Reshaping a nanobody against the ribosomal silencing factor RsfS

Our target was RsfS from Helcobacillus massiliensis, a member of a protein family that keeps ribosomal subunits from joining. Its sequence was: MSIPQESIDMARVAGQAATDRLAENVIALDVSEQLAITDIFVIASADSERQVSAVCNGIEQDMHKAGYKLKRREGESDARWILMDFTDIVVHVQHAEDREFYALDRLWRDAPVIDLQLDDGRPAHH

We started from this nanobody: QVQLQESGGGLVQAGDSLRLSCAASGRISSDNPMGWFRQAPGKEREFVAASGWYAAYRDSVKGRFTISRNNAKNTVYLQMNSLKPEDTAVYYCVANTEGSSPFLIILSPNLYWGQGTQVTVSS

Here is the predicted structure of the unmutated complex.
């Protein structure tokens, strides 16, 4: 049985929020076959600690506006990474250097990719 | 600044059980997540289980493996039941000294690692 549509909807809001704030390599992975509670990882990267924080602030704002409850946000101390746990989905935004080091797509390379339906051509932004 | 000591590995037959232990010392809180990775010969390291404010498992071990923690001892345990030859690997204890989410074991680039303990399951 596929993951619930609400989880997909949440991931799309988070992914669009990251894209709106110019995050890089925004991807969503279906981990529901591998993990008991969480259905989707949404992973993004940014080129600086300040940008990691800005992306995550935007995600939190847009998810809140959509009515999705943030359970826990961690990683604030130096902002090399921030993890945002919404239970059904987990969002992880990290510095681009760390993403290459861990090769997260290699650890999860067989997980199906969720189509986030991102719109990066929004008229108000470049 | 964090030291992790695994124990409990060994040679067993398929269907047997083993319990791994990992004691943490140093600058680590009982709230910080701990967990396990494993690496079979010639394979990449792979996530097995993590304990934080809730437990997360690799699907292939769900229902057979149980992670638990004694916070007073900063010790994490991996109870491995119904072992299969495919579970043969070096099992590494890992910890993150930030946060409490089990996903900080999976997604964080900066983990502390133990030296590993060998688990061999013969058919």
């Amino acid at each position: 049985m596929s993951i619930p549509q609400e989880s997909i909807d949440m991931a799309r809001v988070a992914g669009q929020a990251a894209t709106d704030r110019l995050a890089e390599n925004v991807i969503a992975l279906d981990v529901s076959e591998q993990l008991a509670i969480t259905d989707i990882f949404v992973i993004a990267s940014a080129d600086s600690e300040r940008q990691v924080s800005a992306v995550c602030n935007g995600i939190e704002q847009d998810m809140h506006k959509a009515g999705y409850k943030l359970k826990r946000r961690e990683g604030e101390s130096d902002a090399r990474w921030i993890l945002m746990d919404f239970t059904d989905i987990v969002v992880h935004v990290q510095h681009a250097e760390d993403r290459e080091f861990y090769a997260l797509d290699r650890l999860w390379r067989d997980a199906p990719v969720i189509d986030l339906q991102l719109d990066d051509g929004r008229p108000a932004h470049h | 600044q964090v030291q992790l000591q695994e124990s409990g590995g060994g040679l067993v037959q398929a269907g047997d059980s083993l319990r791994l232990s990992c004691a943490a010392s140093g600058r680590i809180s009982s709230d910080n997540p701990m967990g396990w990775f494993r690496q079979a010969p010639g394979k990449e390291r792979e996530f097995v289980a993590a304990s934080g404010w809730y437990a997360a498992y690799r699907d292939s071990v769900k229902g057979r493996f149980t992670i638990s923690r004694n916070n007073a001892k900063n010790t994490v345990y991996l109870q491995m039941n119904s072992l299969k030859p495919e579970d043969t690997a070096v099992y590494y204890c890992v910890a993150n000294t930030e946060g409490s989410s089990p996903f900080l074991i999976i997604l964080s680039p900066n983990l502390y690692w133990g030296q590993g303990t060998q688990v061999t399951v013969s058919s």

Residues are numbered sequentially along each chain, without an antibody numbering scheme. The site lay on the target's strands, where F41, W81, L83, V90 and H92 sat near the charged R72, E74 and D85. It was flanked by a loop from S32 to T38 and a helical stretch around W108. The nanobody's CDR3 lay across the strands, and its CDR2 reached toward the loop.

Every structure and binding outcome here was a computer prediction, and none was measured. Each trial was compared with the best design so far, which I'll call the template.

We began with L104M in CDR3, where the leucine rested against the target's W81 and L83. Predicted affinity was maintained, and the template stayed. Methionine kept both contacts and reached the target's E74, suggesting that this spot could accept a longer, more flexible hydrophobic chain.

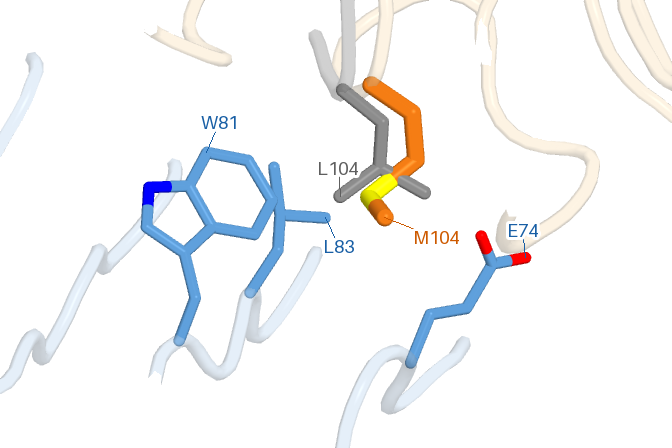
L104M beside the target's E74, W81 and L83, with the old side chain gray, the new one orange and target residues blue, as in all the close-ups. These views use one predicted model apiece and draw its polar contacts as dashes; the text counts only contacts that most of the models share.

The second trial was Y57M/G99D. In CDR2, Y57 only grazed the target's Q34 and L35, and in CDR3, G99 grazed its E74. Modelled engagement fell far below the template's, and the variant had no reliable pose. Aspartate may have repelled E74 or restricted a backbone that needed glycine, but losing the tyrosine could also have mattered.

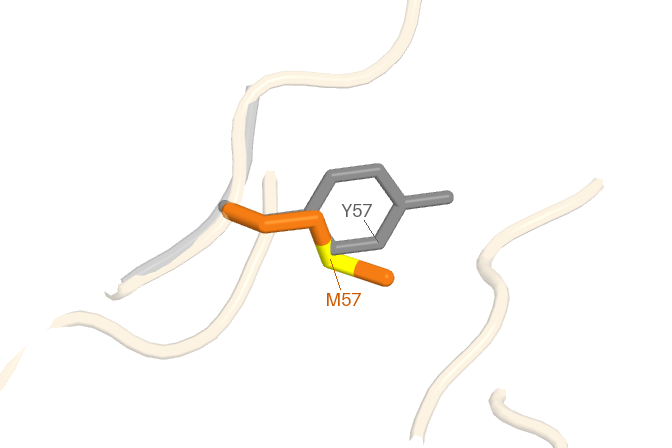
Y57M laid onto the template's pose, with no target residue close enough to draw.

Next came E98D/L107P in CDR3. E98 lay against the target's W81, and the binder's L107 against the target's F41, H92 and L104. The pair was expected to lower affinity sharply, and no convincing complex emerged. Proline restricts the backbone and lacks leucine's reach, which could have spoiled the fit, though the shorter acid might have contributed.

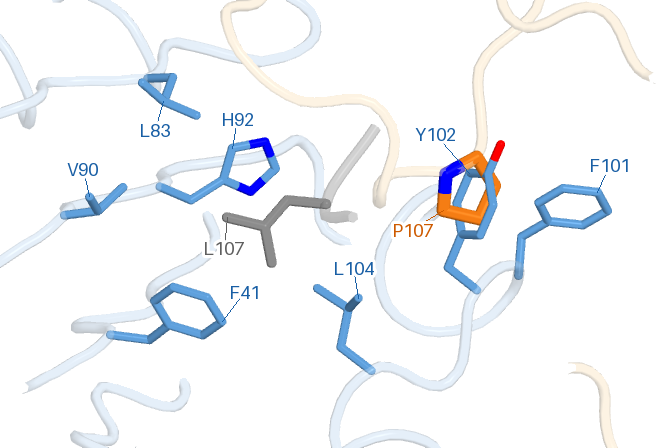
L107P laid onto the template's pose, among target residues including F41, L83, V90 and H92.

Then we tried D59N/S108N. In CDR2, D59 touched the target's Q34 and shared a backbone hydrogen bond with it, while S108 in CDR3 brushed the target's Y102. In this variant the predicted interaction was strengthened, and it became the template.

N59 kept the Q34 contacts and added hydrogen bonds to the backbone of the target's S32, E33, L35 and A36. The framework's E44 also gained a salt bridge to the target's R109, while N108 remained peripheral. Asparagine can donate hydrogen bonds to backbone carbonyls, which a charged aspartate cannot, so it was the likelier contributor, although neither substitution was tested alone.

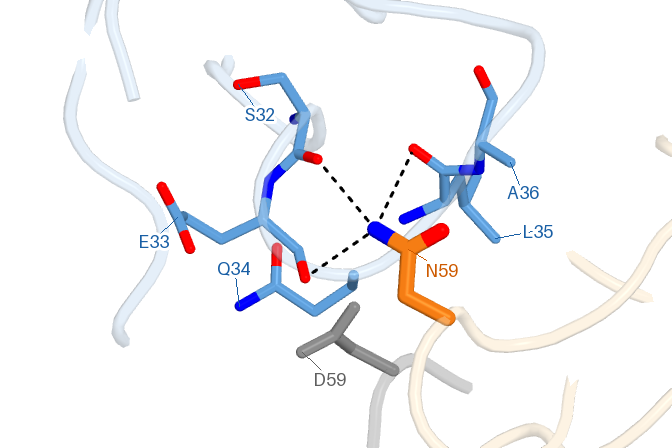
D59N beside the target loop from S32 to A36.

The fifth trial was I106Y/P109Q in CDR3. I106 nestled against the target's L35, F41 and W108, and P109 against its Y102. With these substitutions, computed binding went down steeply, and we kept the template. The pose shifted, leaving Y106 only skimming the target's Q34 and L107, and Q109 against its W81. A hydroxyl in a greasy pocket, or the loss of proline's rigidity, might have displaced the loop.

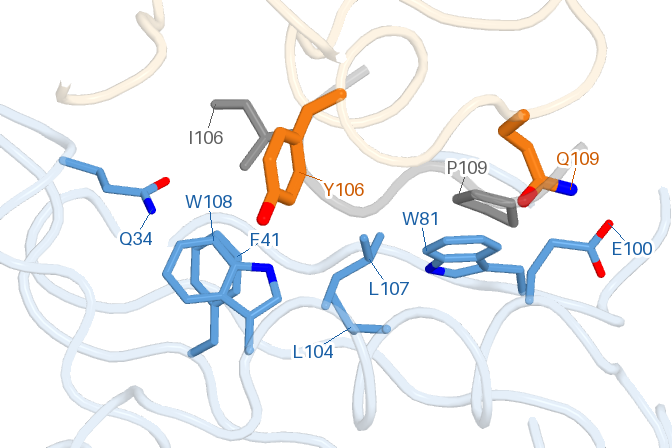
I106Y/P109Q with target residues including Q34, F41, W81 and W108.

We then made L107I, replacing the leucine that sat on the target's F41 and H92. Predicted affinity worsened, so it was not kept. Isoleucine touched the target's F41, L83 and L104 but lost H92, and the binder's E98 let go of the target's W81. Since the two side chains are isomers, this position apparently depended on shape as well as hydrophobicity.

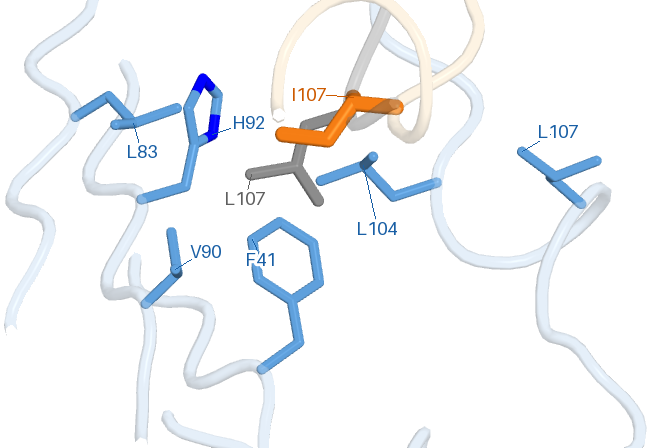
L107I among target residues including F41, L83, V90 and H92.

The seventh trial, I106F, returned to the isoleucine lying against the target's L35, F41 and W108. Modelled engagement was comparable to the template's, and we did not adopt it. Phenylalanine kept the same partners, so the pocket seemed able to take a ring. Bulk alone was therefore an unlikely explanation for the I106Y/P109Q result.

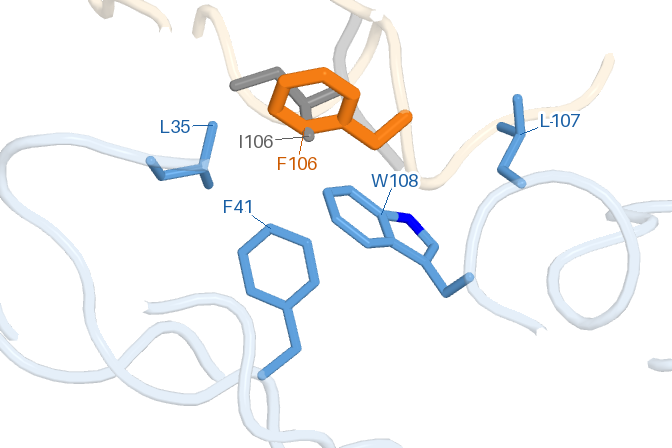
I106F with the target's L35, F41, L107 and W108.

Next was L107M/P109D, changing the leucine on the target's F41 and H92 and the proline on its Y102. This was expected to lower affinity greatly, and the variant could not be placed with confidence. Methionine may have fitted poorly, or aspartate may have loosened the loop and brought charge near the target's D98.

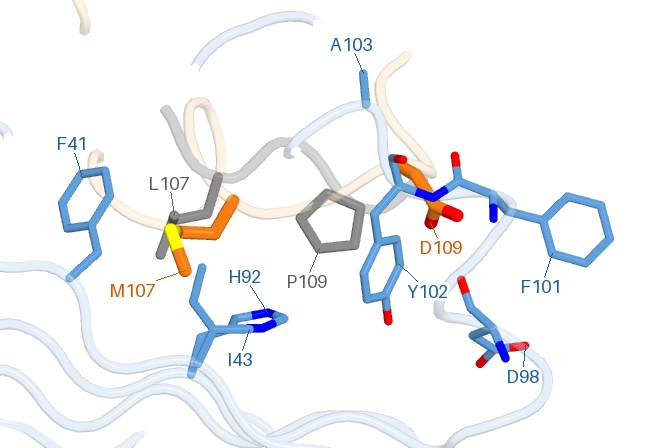
L107M/P109D laid onto the template's pose, near target residues including F41, H92, D98 and Y102.

The ninth trial repeated L104M, now alongside N59 and N108, with the leucine still against the target's W81 and L83. The predicted interaction was strengthened, and this became the template. Methionine again added the target's E74, and the binder's W53 picked up the target's K71. Methionine's partners were the same as in the first trial, so they did not explain the different outcome; the surrounding sequence may have mattered.

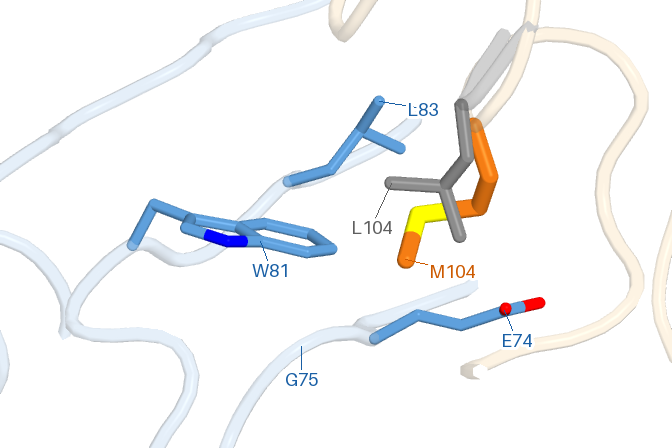
L104M with the target's E74, G75, W81 and L83.

We moved to CDR2 with Y54L, where the tyrosine leaned on the target's I37. Computed binding stayed put, as did the template. Leucine hardly reached I37, and the binder's S100 lost a hydrogen bond to the target's R72. Neither contact appeared essential.

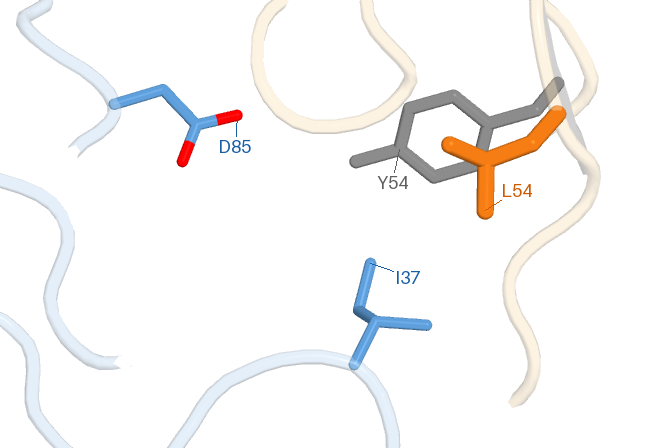
Y54L beside the target's I37 and D85.

Then came Y54N/A56R, changing that same tyrosine and a CDR2 alanine that just brushed the target's I37. Predicted affinity was maintained, and the template was unchanged. N54 came lightly against the target's D85, and R56 skimmed D85 and the loop without forming a salt bridge. The binder's Y57 gained a backbone hydrogen bond to the target's A36, while N59 lost its bonds to E33 and A36, so gains and losses may have cancelled.

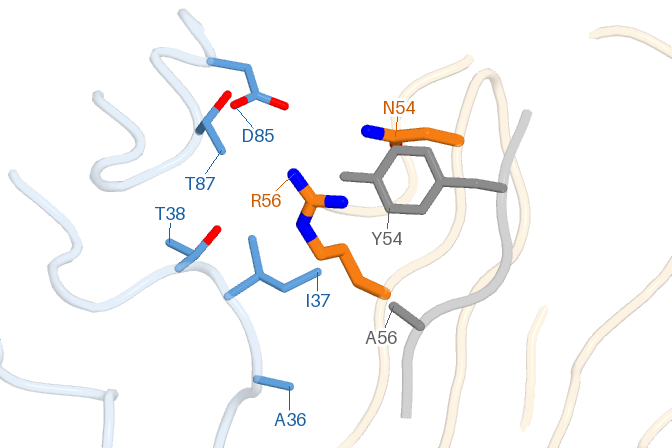
Y54N/A56R with the target's A36, I37, T38, D85 and T87.

The twelfth trial was N59S/P109H. N59 was hydrogen bonded to the backbone of the target's E33, Q34 and A36, and P109 now lay on the target's L104. Modelled engagement was reduced, and the template stood. Serine still bonded to the loop but lost E33 and the packing against Q34 and L35, while histidine bonded to the target's W81 and H92. Those new bonds apparently did not make up for the smaller side chain, the missing proline, or both.

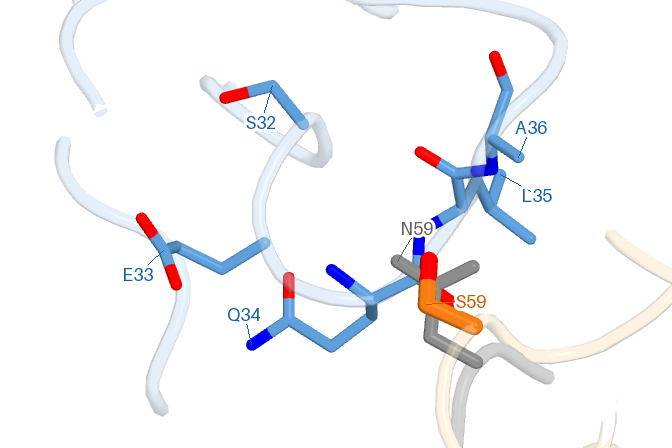
N59S beside the target loop from S32 to A36.

Next we tried G99D/L107A. The glycine sat at the edge of the target's E74, and the leucine now pressed into its F41, L83 and V90. The pair was expected to lower affinity drastically, and gave no dependable pose. Alanine would probably leave that hydrophobic patch unfilled, but G99D had also appeared in an earlier large loss, so either could have been responsible.

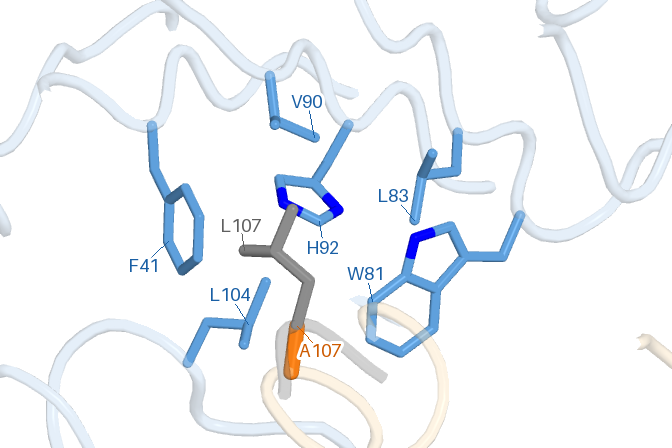
L107A laid onto the template's pose, near target residues including F41, L83, V90 and H92.

The fourteenth trial was E98F/I106T. E98 touched the target's G75 and hydrogen bonded to its S77, while I106 lay on its F41 and W108. The predicted interaction was greatly weakened, and we set the variant aside. F98 moved against the target's W81, without the S77 bond. T106 kept its partners and added a backbone hydrogen bond to W108. Putting a ring at a polar spot and a hydroxyl at a greasy one may have been costly on both counts.

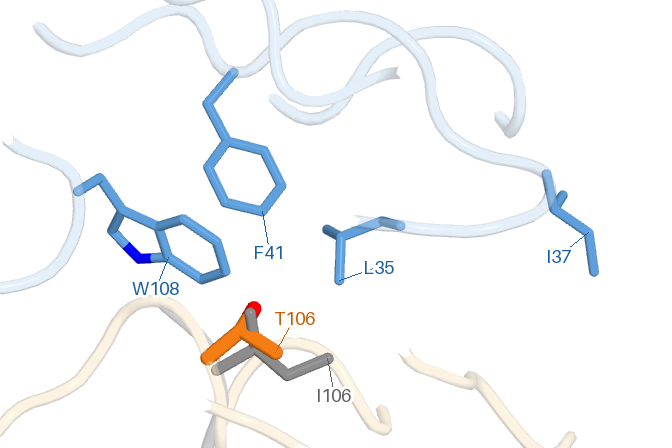
I106T with the target's L35, I37, F41 and W108.

We then made E98I/L107E, replacing the glutamate bonded to the target's S77 and the leucine on its F41, L83 and V90. Computed binding went down heavily, with no trustworthy pose. Burying a charge among hydrophobic residues is usually expensive, and isoleucine's side chain could not have kept the S77 bond.

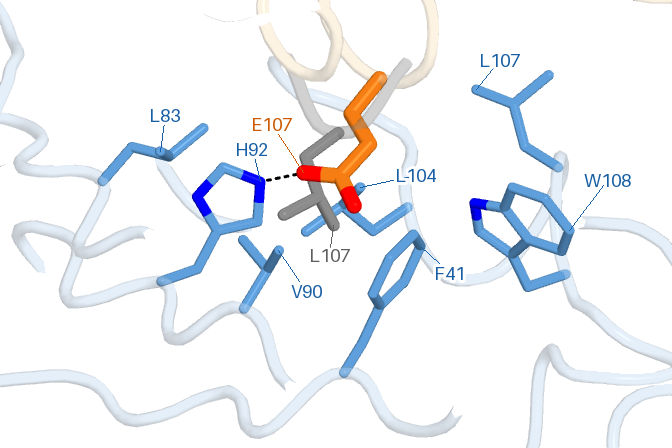
L107E laid onto the template's pose, among target residues including F41, L83, V90 and H92.

The sixteenth trial was W53E/S100H. In CDR2, W53 lay against the target's K71 and R72, and in CDR3, S100 hydrogen bonded to its R72 and E74. Predicted affinity improved, and the variant became the template. E53 formed a salt bridge with R72, H100 kept only the backbone bond to E74, and the binder's S101 gained a further bond to E74. Pairing an acid with the arginine was a plausible reason, though histidine's share could not be separated.

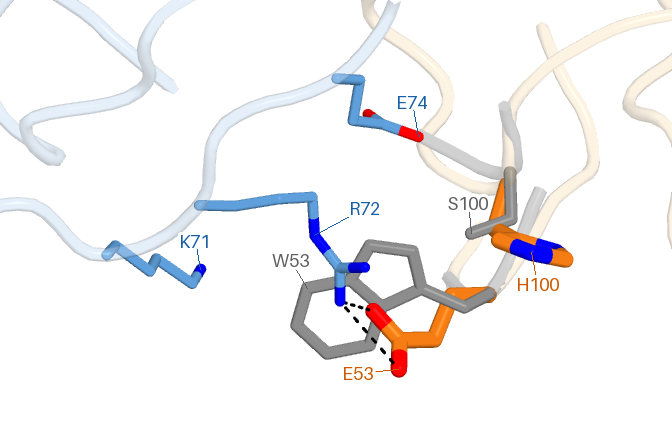
W53E/S100H with the target's K71, R72 and E74.

That design was the best overall. It carried W53E/D59N/S100H/L104M/S108N, had a confidently modelled interface, and was predicted to bind far better than the starting nanobody. Its sequence was: QVQLQESGGGLVQAGDSLRLSCAASGRISSDNPMGWFRQAPGKEREFVAASGEYAAYRNSVKGRFTISRNNAKNTVYLQMNSLKPEDTAVYYCVANTEGHSPFMIILNPNLYWGQGTQVTVSS

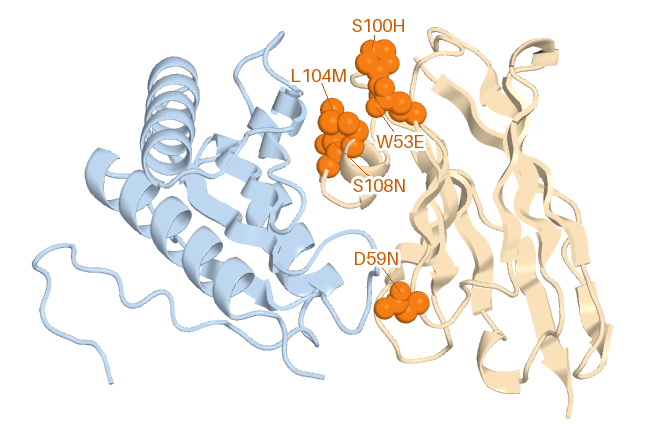
The final complex, with the target pale blue, the binder pale orange and the side chains that differ from the start as orange spheres.

So what did this target want? The predictions favored a hydrophobic CDR3 core over the target's F41, L83, V90 and W108. That meant leucine at binder position 107, where even isoleucine fell short, and isoleucine or phenylalanine at 106. The binder's F103 lay in the same patch but was never varied, and methionine at 104, against the target's W81, matched or beat leucine.

Around that core, the predictions favored polar partners: asparagine at binder position 59 for the target's loop backbone, and glutamate at 53 for its R72. Each arrived with a companion, N108 and H100 respectively. Positions 54 and 56 appeared tolerant.

The predictions argued against polar, charged or shortened side chains at the binder's 106 and 107. They also favored leaving its E98, G99 and P109 alone, since every variant changing one of them lost ground, although always alongside another substitution.